Q: How does a helical minibinder hold on to a β-sheet where exposed hydrophobic side chains lie among lysines, next to a loop rich in acids? That is the problem posed by this target, a Bacillales protein from a HicA family toxin-antitoxin system.

The target sequence is: MADDFELKPNELEVEPIFEGRTYERHQFKFSINENEYTGHFHKGEIQWLNPHPKQDLGEEQLKSLETQIYQLMQEHGIADETEDLEIKPMFDDKPQEAHIFKLTIQGNEYKGVFHEGKIQWLHPTPKRNFKEEHVEKIEEKIHEKMQSEKLK

The starting binder is: LSYREFNKEMRDDMAKQLEYSEEEIRELEEEGEDGEELEFYKKNYRLFKMLYKRLLKELMLEELKEANQ

The predicted pose of the binder on its target:
């Protein structure tokens, strides 16, 4: 039972905040032992409002909570799940023909080949761990980043 | 990760993926699938195999260059 704190998706309230003519900042709220906690998620960072959840959580539990919040933001497309995407040309003599890539999502490494505008995942594929809509969002991000890579 | 180390890792993973793909196609053929879906799997397999063979050749040539200096 130690370190079993889990924040379920329906226990976190998230809404965008209009700031600086954008909706990039999101407010989130949840409760622990009837104490409500609020924070902001902006550019991949968590900014806690008062009170800070450390009044109810030890350091390890707080790290776990922040990891879970980040993962929920990734699942909803608020945080970039493909930040650590590694891309390289597959062939030196034709660097634009095909690319191999690797990324880590929620602690699991995934690899694939990008060729002719299509992604071919290698085993194990992300479809084993994520719903189809979630995988589609990941693939859309990979396509976007692959287009930027081709312009280099 | 150096390009060569990354490519060797992908070579091994691509080889395993080709084995999975061959089994998938065999299973679809045994089930009597012979439509547009089976042909899609076969086209993807052939394209992927071509990429794999080309990667193999490139890695072998690089090893030969290092062995000769």

A: In general, a binder has to cover nonpolar surface while leaving nearby charges with water or a suitable partner. Every structure and binding effect described here is computed, not measured. Each round is compared with the baseline, the best design so far.

Q: Round 1 combines Y3P and F48K. Binder Y3, in the first helix, rests on target K88, and binder F48, in the second, covers target V113, Q120 and L122. Does the pair tend to improve or spoil binding?

A: It is predicted to spoil it badly, and the variant cannot be placed reliably on the target. Proline may disturb the helix and lysine may bring charge onto a nonpolar patch, but their effects cannot be separated.

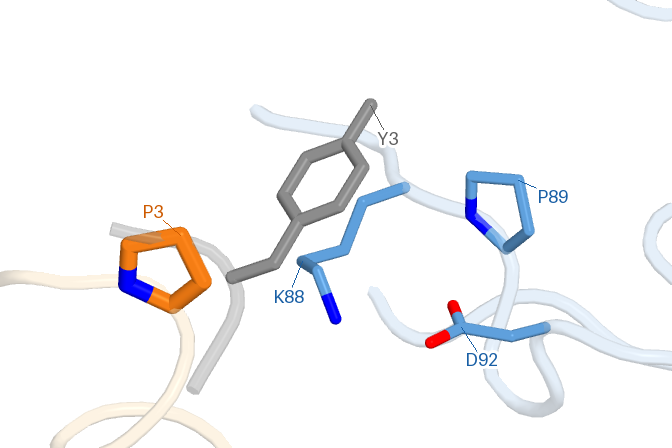
Y3P near target K88, P89 and D92, with the old side chain gray, the new one orange and target residues blue. Throughout, dashed lines are the polar contacts of just the one model drawn; some don't hold up in repeat predictions, and the text doesn't count them.

Q: Round 2 makes N7M and Y20F. Binder N7 grazes target M90 and I100, while binder Y20 lies against target H123. Do these substitutions improve complementarity?

A: No, predicted binding is essentially unchanged, so neither is kept. M7 settles against target M90 and I100, and F20 still meets H123, while binder E9 stops packing against target K111. The tyrosine hydroxyl appears dispensable.

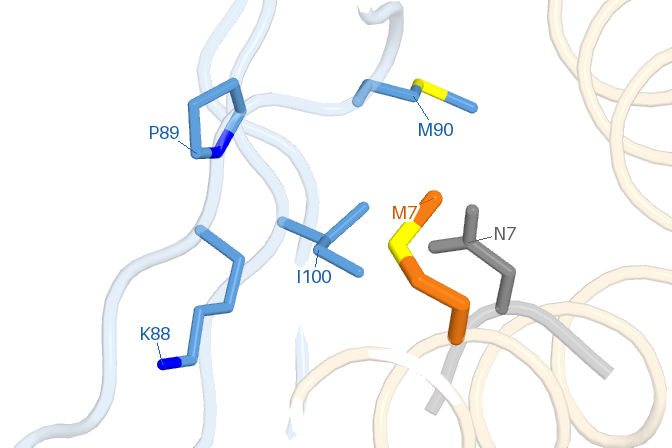
N7M beside target M90 and I100.

Q: Round 3 pairs Y20Q, at that same H123 contact, with R54F. Binder R54 leans on target F91 and forms salt bridges with D93 and E97, close to the positive K94. Might this variant bind more poorly?

A: Yes, much poorer binding is expected, with no dependable arrangement of the complex. Losing the ring at position 20, the polar group at 54, or both could be responsible.

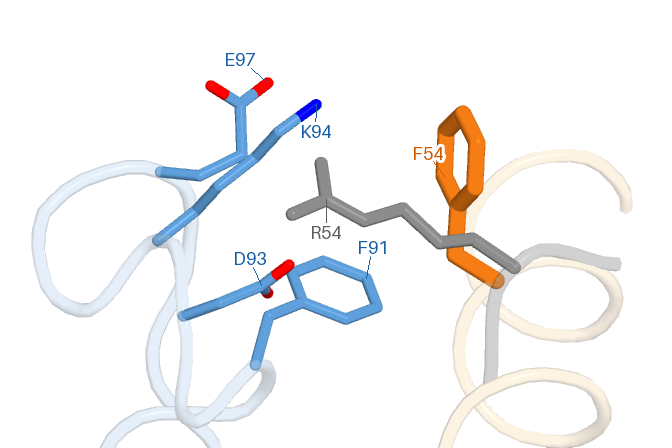
R54F among target F91, D93, K94 and E97.

Q: Round 4 is M14R. Binder M14 sits among target M90, V113 and L122. Is the variant a stronger binder?

A: No, it is predicted to be far weaker, and its position on the target is uncertain. Those neighbours are all hydrophobic, so arginine would probably have to shed water with nothing to offset its charge.

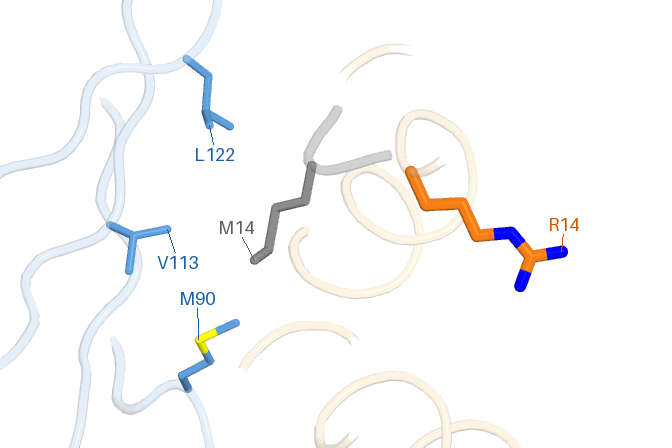
M14R laid onto the earlier design's pose, beside target M90, V113 and L122.

Q: In round 5, L51A shortens a binder leucine that touches target M90, F91 and H115. Does that help or harm binding?

A: It harms predicted binding, so the starting design remains the baseline. No trustworthy pose emerges, but alanine is probably too small to fill the space between those residues.

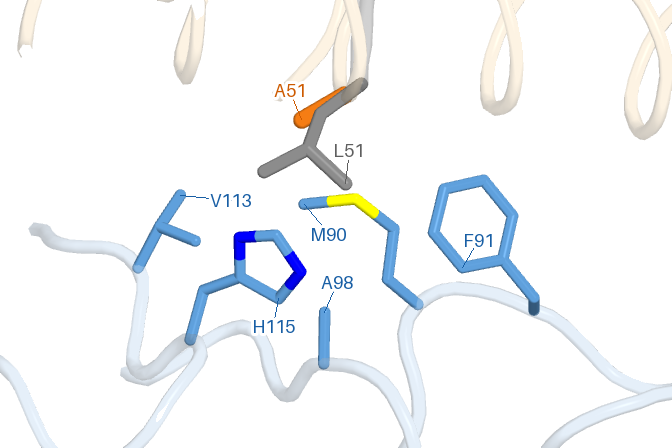
L51A facing target M90, F91 and H115.

Q: Round 6 is E58Q. Binder E58 lies against target F91, near the acidic D92 and D93. Does the substitution make a better match?

A: Yes, modelled binding improves, and E58Q enters the baseline. Q58 contacts target F91 and D92 and hydrogen-bonds to the backbone of M90 and D92. Glutamine is about the size of glutamate but neutral, so relief of repulsion from the acidic loop is a likely reason.

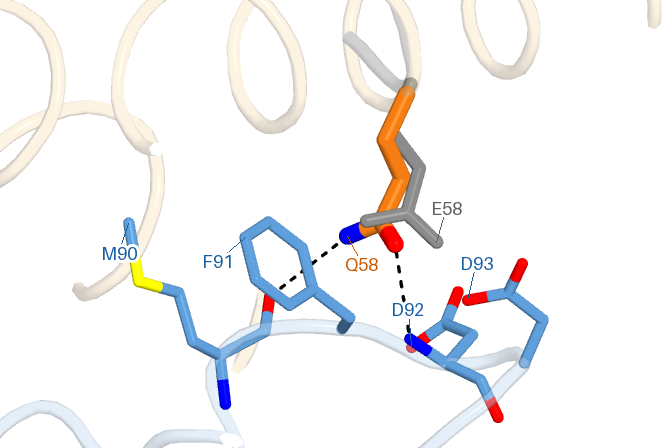
E58Q beside target M90, F91, D92 and D93.

Q: Round 7 makes R54I, replacing the arginine that touches target F91 and pairs with D93 and E97. Should poorer binding be expected?

A: Yes, the prediction is poorer. I54 keeps the F91 contact but forms no salt bridges. Elsewhere, binder Y3 loses a hydrogen bond to target D92, and binder M10 parts from target L122. A purely nonpolar side chain seems a poor partner for this acidic loop.

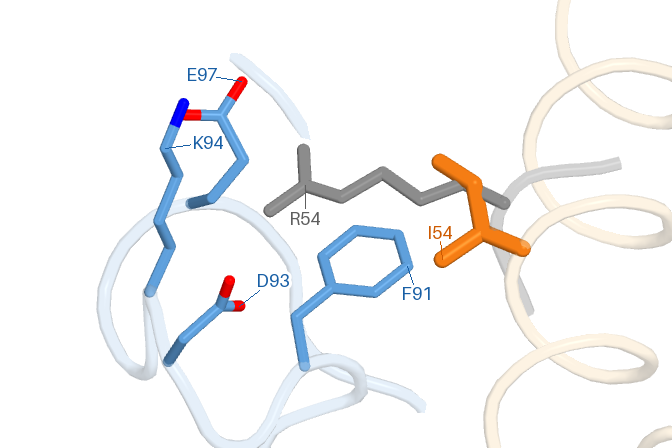
R54I near target F91, D93 and E97.

Q: Round 8 is R54K, at the same contacts with target F91, D93 and E97. Does lysine make a stronger binder?

A: No, it is computed to bind about as well, and arginine stays. K54 retains target F91 and the salt bridge to E97, though not to D93, and some contacts shift elsewhere. Keeping a polar link to the loop may be enough.

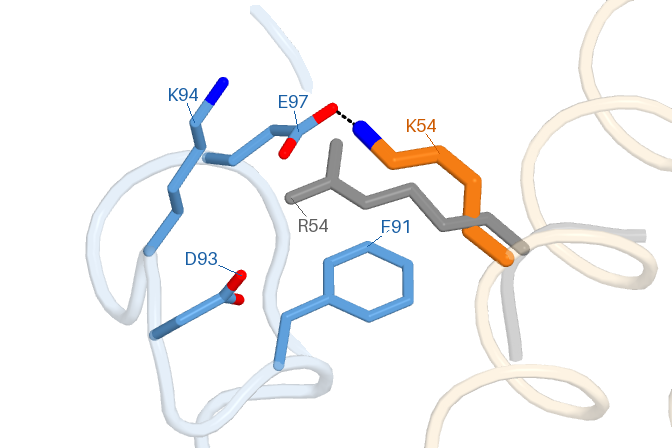
R54K near target F91, D93 and E97.

Q: Round 9 combines L1Q and M10Q. Binder L1 only brushes target K88 and K102, whereas binder M10 presses on target I100, K111 and L122. Do they tend to improve or spoil binding?

A: They seem to do neither in the predictions, and are not carried forward. Q1 has no lasting contact, and Q10 lies against target M90 and I100. Binder F6 and E9 lose their contacts with target K102. Position 10 may tolerate glutamine because it is uncharged and similar in length to methionine.

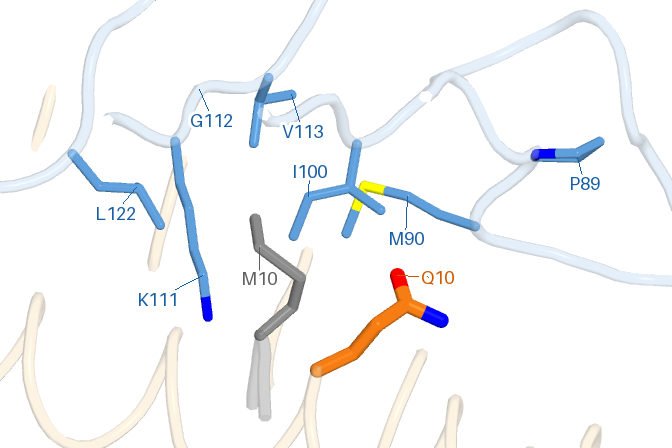
M10Q among target M90, I100, K111 and L122.

Q: Round 10 brings F6L and D13Q. Binder F6 spans target K88, I100, F101 and K102, and binder D13 forms a salt bridge with target K111. Is the interface more complementary?

A: No, predicted binding worsens. L6 reaches only target K88 and I100. Q13 trades the salt bridge for a hydrogen bond to K111 and also touches L122. Reduced coverage and weaker charge pairing are both plausible causes.

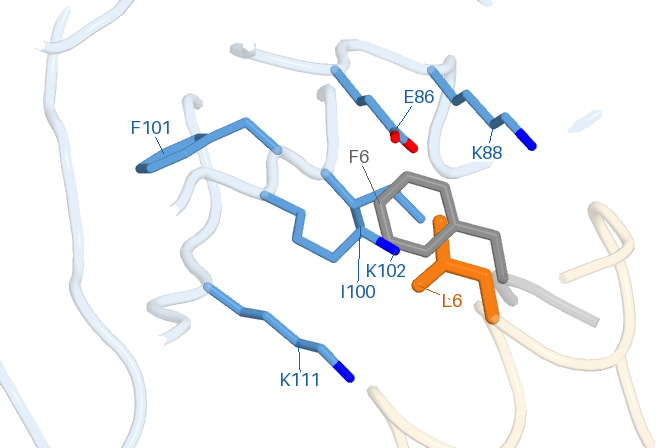
F6L against target K88, I100, F101 and K102.

Q: Round 11 makes Q17T and L56K. Binder Q17 touches target L122 and hydrogen-bonds to the backbone of H123, while binder L56 has no consistent target contact. Might binding suffer?

A: No, the variant is expected to bind better, and both substitutions join the baseline. T17 preserves the glutamine's interactions, K56 stays off the target, and binder L1 gains a backbone hydrogen bond to target K88. These contacts do not clearly explain the gain, and neither substitution can be credited alone.

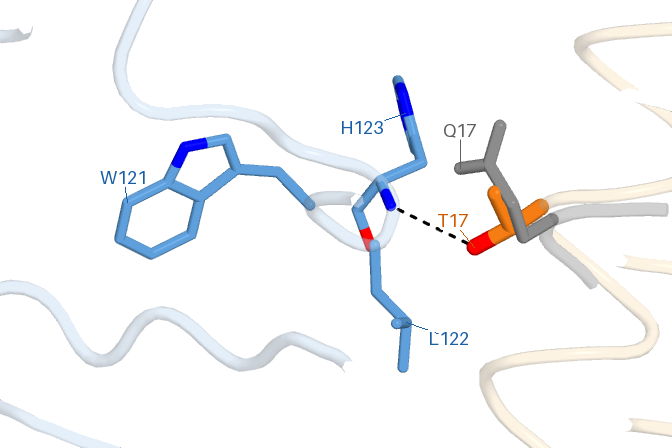
Q17T beside target W121, L122 and H123.

Q: Round 12 is N7K. In this baseline, binder N7 makes only glancing contact with target P89, M90 and I100. Is the variant stronger?

A: Yes, it is predicted to be stronger and becomes the baseline. K7 forms a salt bridge with target D92, and binder F6 gains contact with target E86. The hydrogen bonds from binder L1 to target K88 and binder Y3 to target D92 disappear. Lysine's reach and charge probably let it pair with the acidic loop well enough to outweigh those losses.

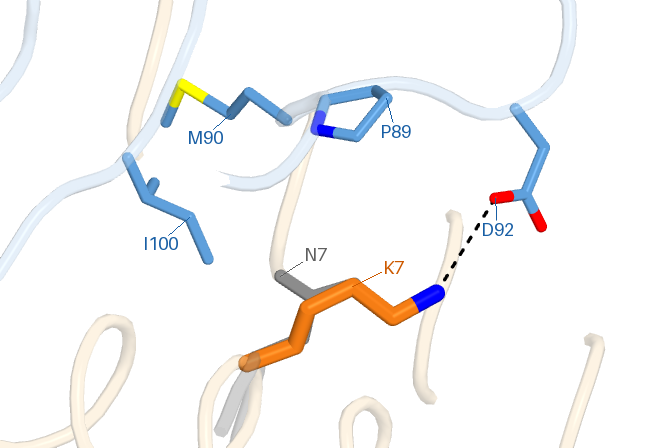
N7K near target P89, M90, D92 and I100.

Q: Round 13 is E62R. Binder E62 sits near target D92, which is also negative. Does reversing the charge improve complementarity?

A: Not enough to change predicted binding, so E62 stays. R62 does form a salt bridge with D92, and the contacts leave the lack of benefit unexplained. Possibly D92 gains little from another partner when binder K7 is already there.

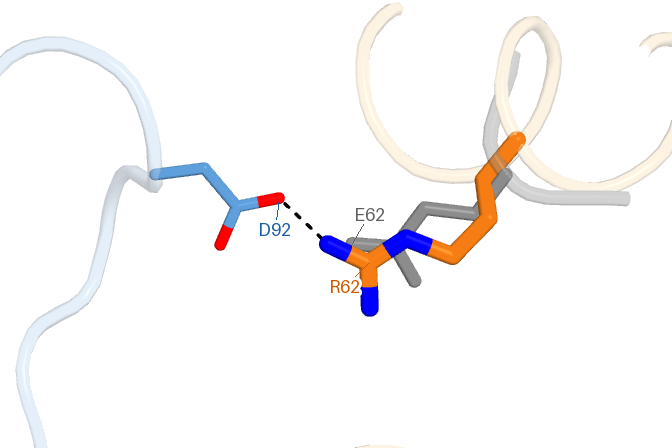
E62R next to target D92.

Q: Round 14 makes R54Y, again replacing the arginine on target F91 that bridges to D93 and E97. Would the variant be expected to bind more poorly?

A: No, modelled binding is similar, and the baseline is retained. Y54 lies against target F91 and D93 and hydrogen-bonds to D93, while binder L51 picks up target M90. Beside the isoleucine and lysine results, this suggests that position 54 needs packing plus a polar tip, which need not be charged.

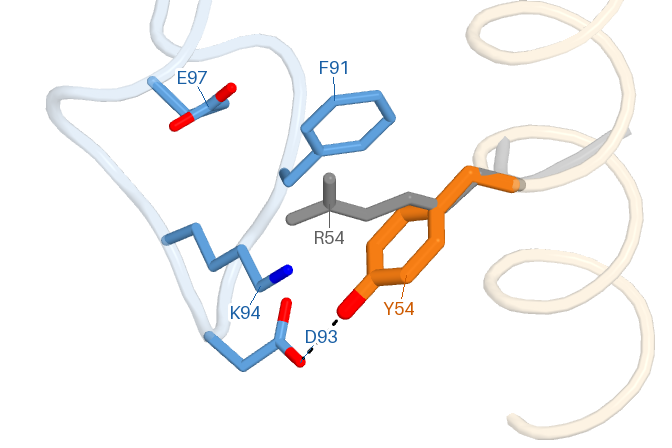
R54Y near target F91, D93 and E97.

Q: Round 15 combines Y3P and F6Q. Binder Y3 now touches target K88 and P89, with a hydrogen bond to the P89 backbone. Binder F6 covers target E86, K88, I100, F101 and K102. Is this a stronger binder?

A: No, it is computed to be far weaker. P3 makes no sustained contact, and Q6 offers only a hydrogen bond to target K88. New contacts along the second helix apparently fail to compensate. Both variants containing Y3P fare very badly, which casts suspicion on proline, but neither isolates it.

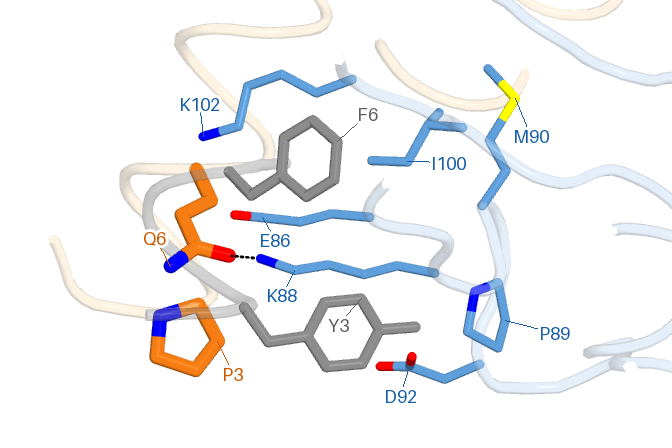
F6Q and Y3P near target K88, P89, I100 and K102.

Q: Round 16 is Q58M. Binder Q58 touches target F91 and D92 and hydrogen-bonds to the backbone of M90 and D92. Does methionine tend to improve or spoil binding?

A: It is predicted to do neither, so Q58 stays. M58 keeps the packing without the hydrogen bonds. That supports the inference that E58Q helps mainly by removing a negative charge.

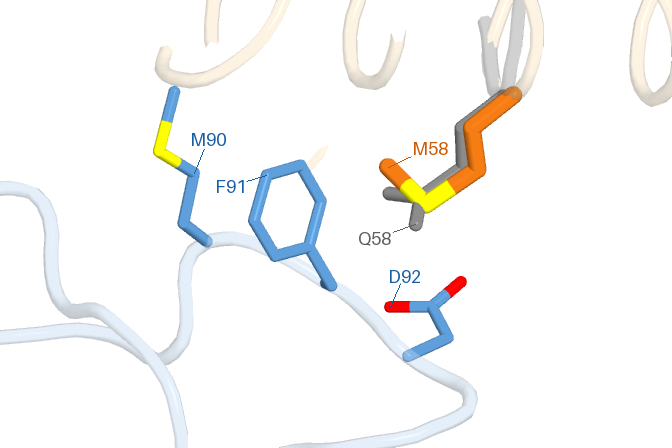
Q58M beside target M90, F91 and D92.

Q: Which design ranks best overall?

A: The one carrying N7K, Q17T, L56K and E58Q. It is predicted to bind far better than the start, with a confidently modelled interface.

Its sequence is: LSYREFKKEMRDDMAKTLEYSEEEIRELEEEGEDGEELEFYKKNYRLFKMLYKRLKKQLMLEELKEANQ

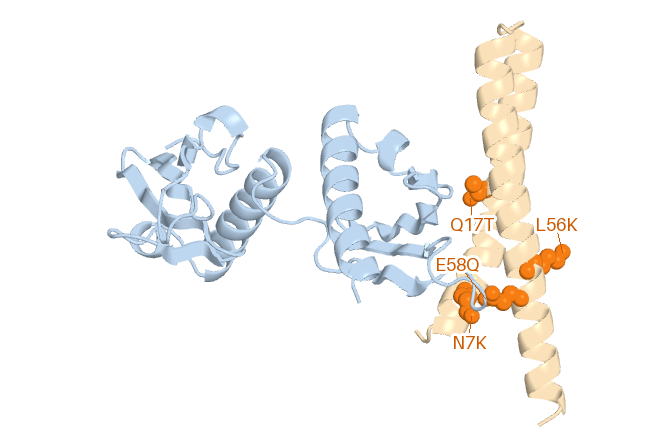
The final complex, with the target pale blue, the binder pale orange and side chains that differ from the start as orange spheres.

Q: What does this target want from a binder?

A: The predictions favor a hydrophobic centre, with binder M14 and L51 covering the patch around target M90, F91, V113 and L122. They also favor aromatic rings at binder positions 3, 6 and 48, and perhaps 20, although that evidence comes from paired substitutions, as does the support for T17 with K56.

Facing the target's acidic loop, they favor lysine at binder position 7, a neutral side chain at 58, and a long side chain with a polar tip at 54. They disfavor arginine at 14, a very small residue at 51, a purely nonpolar one at 54, an acid at 58 and probably proline at 3.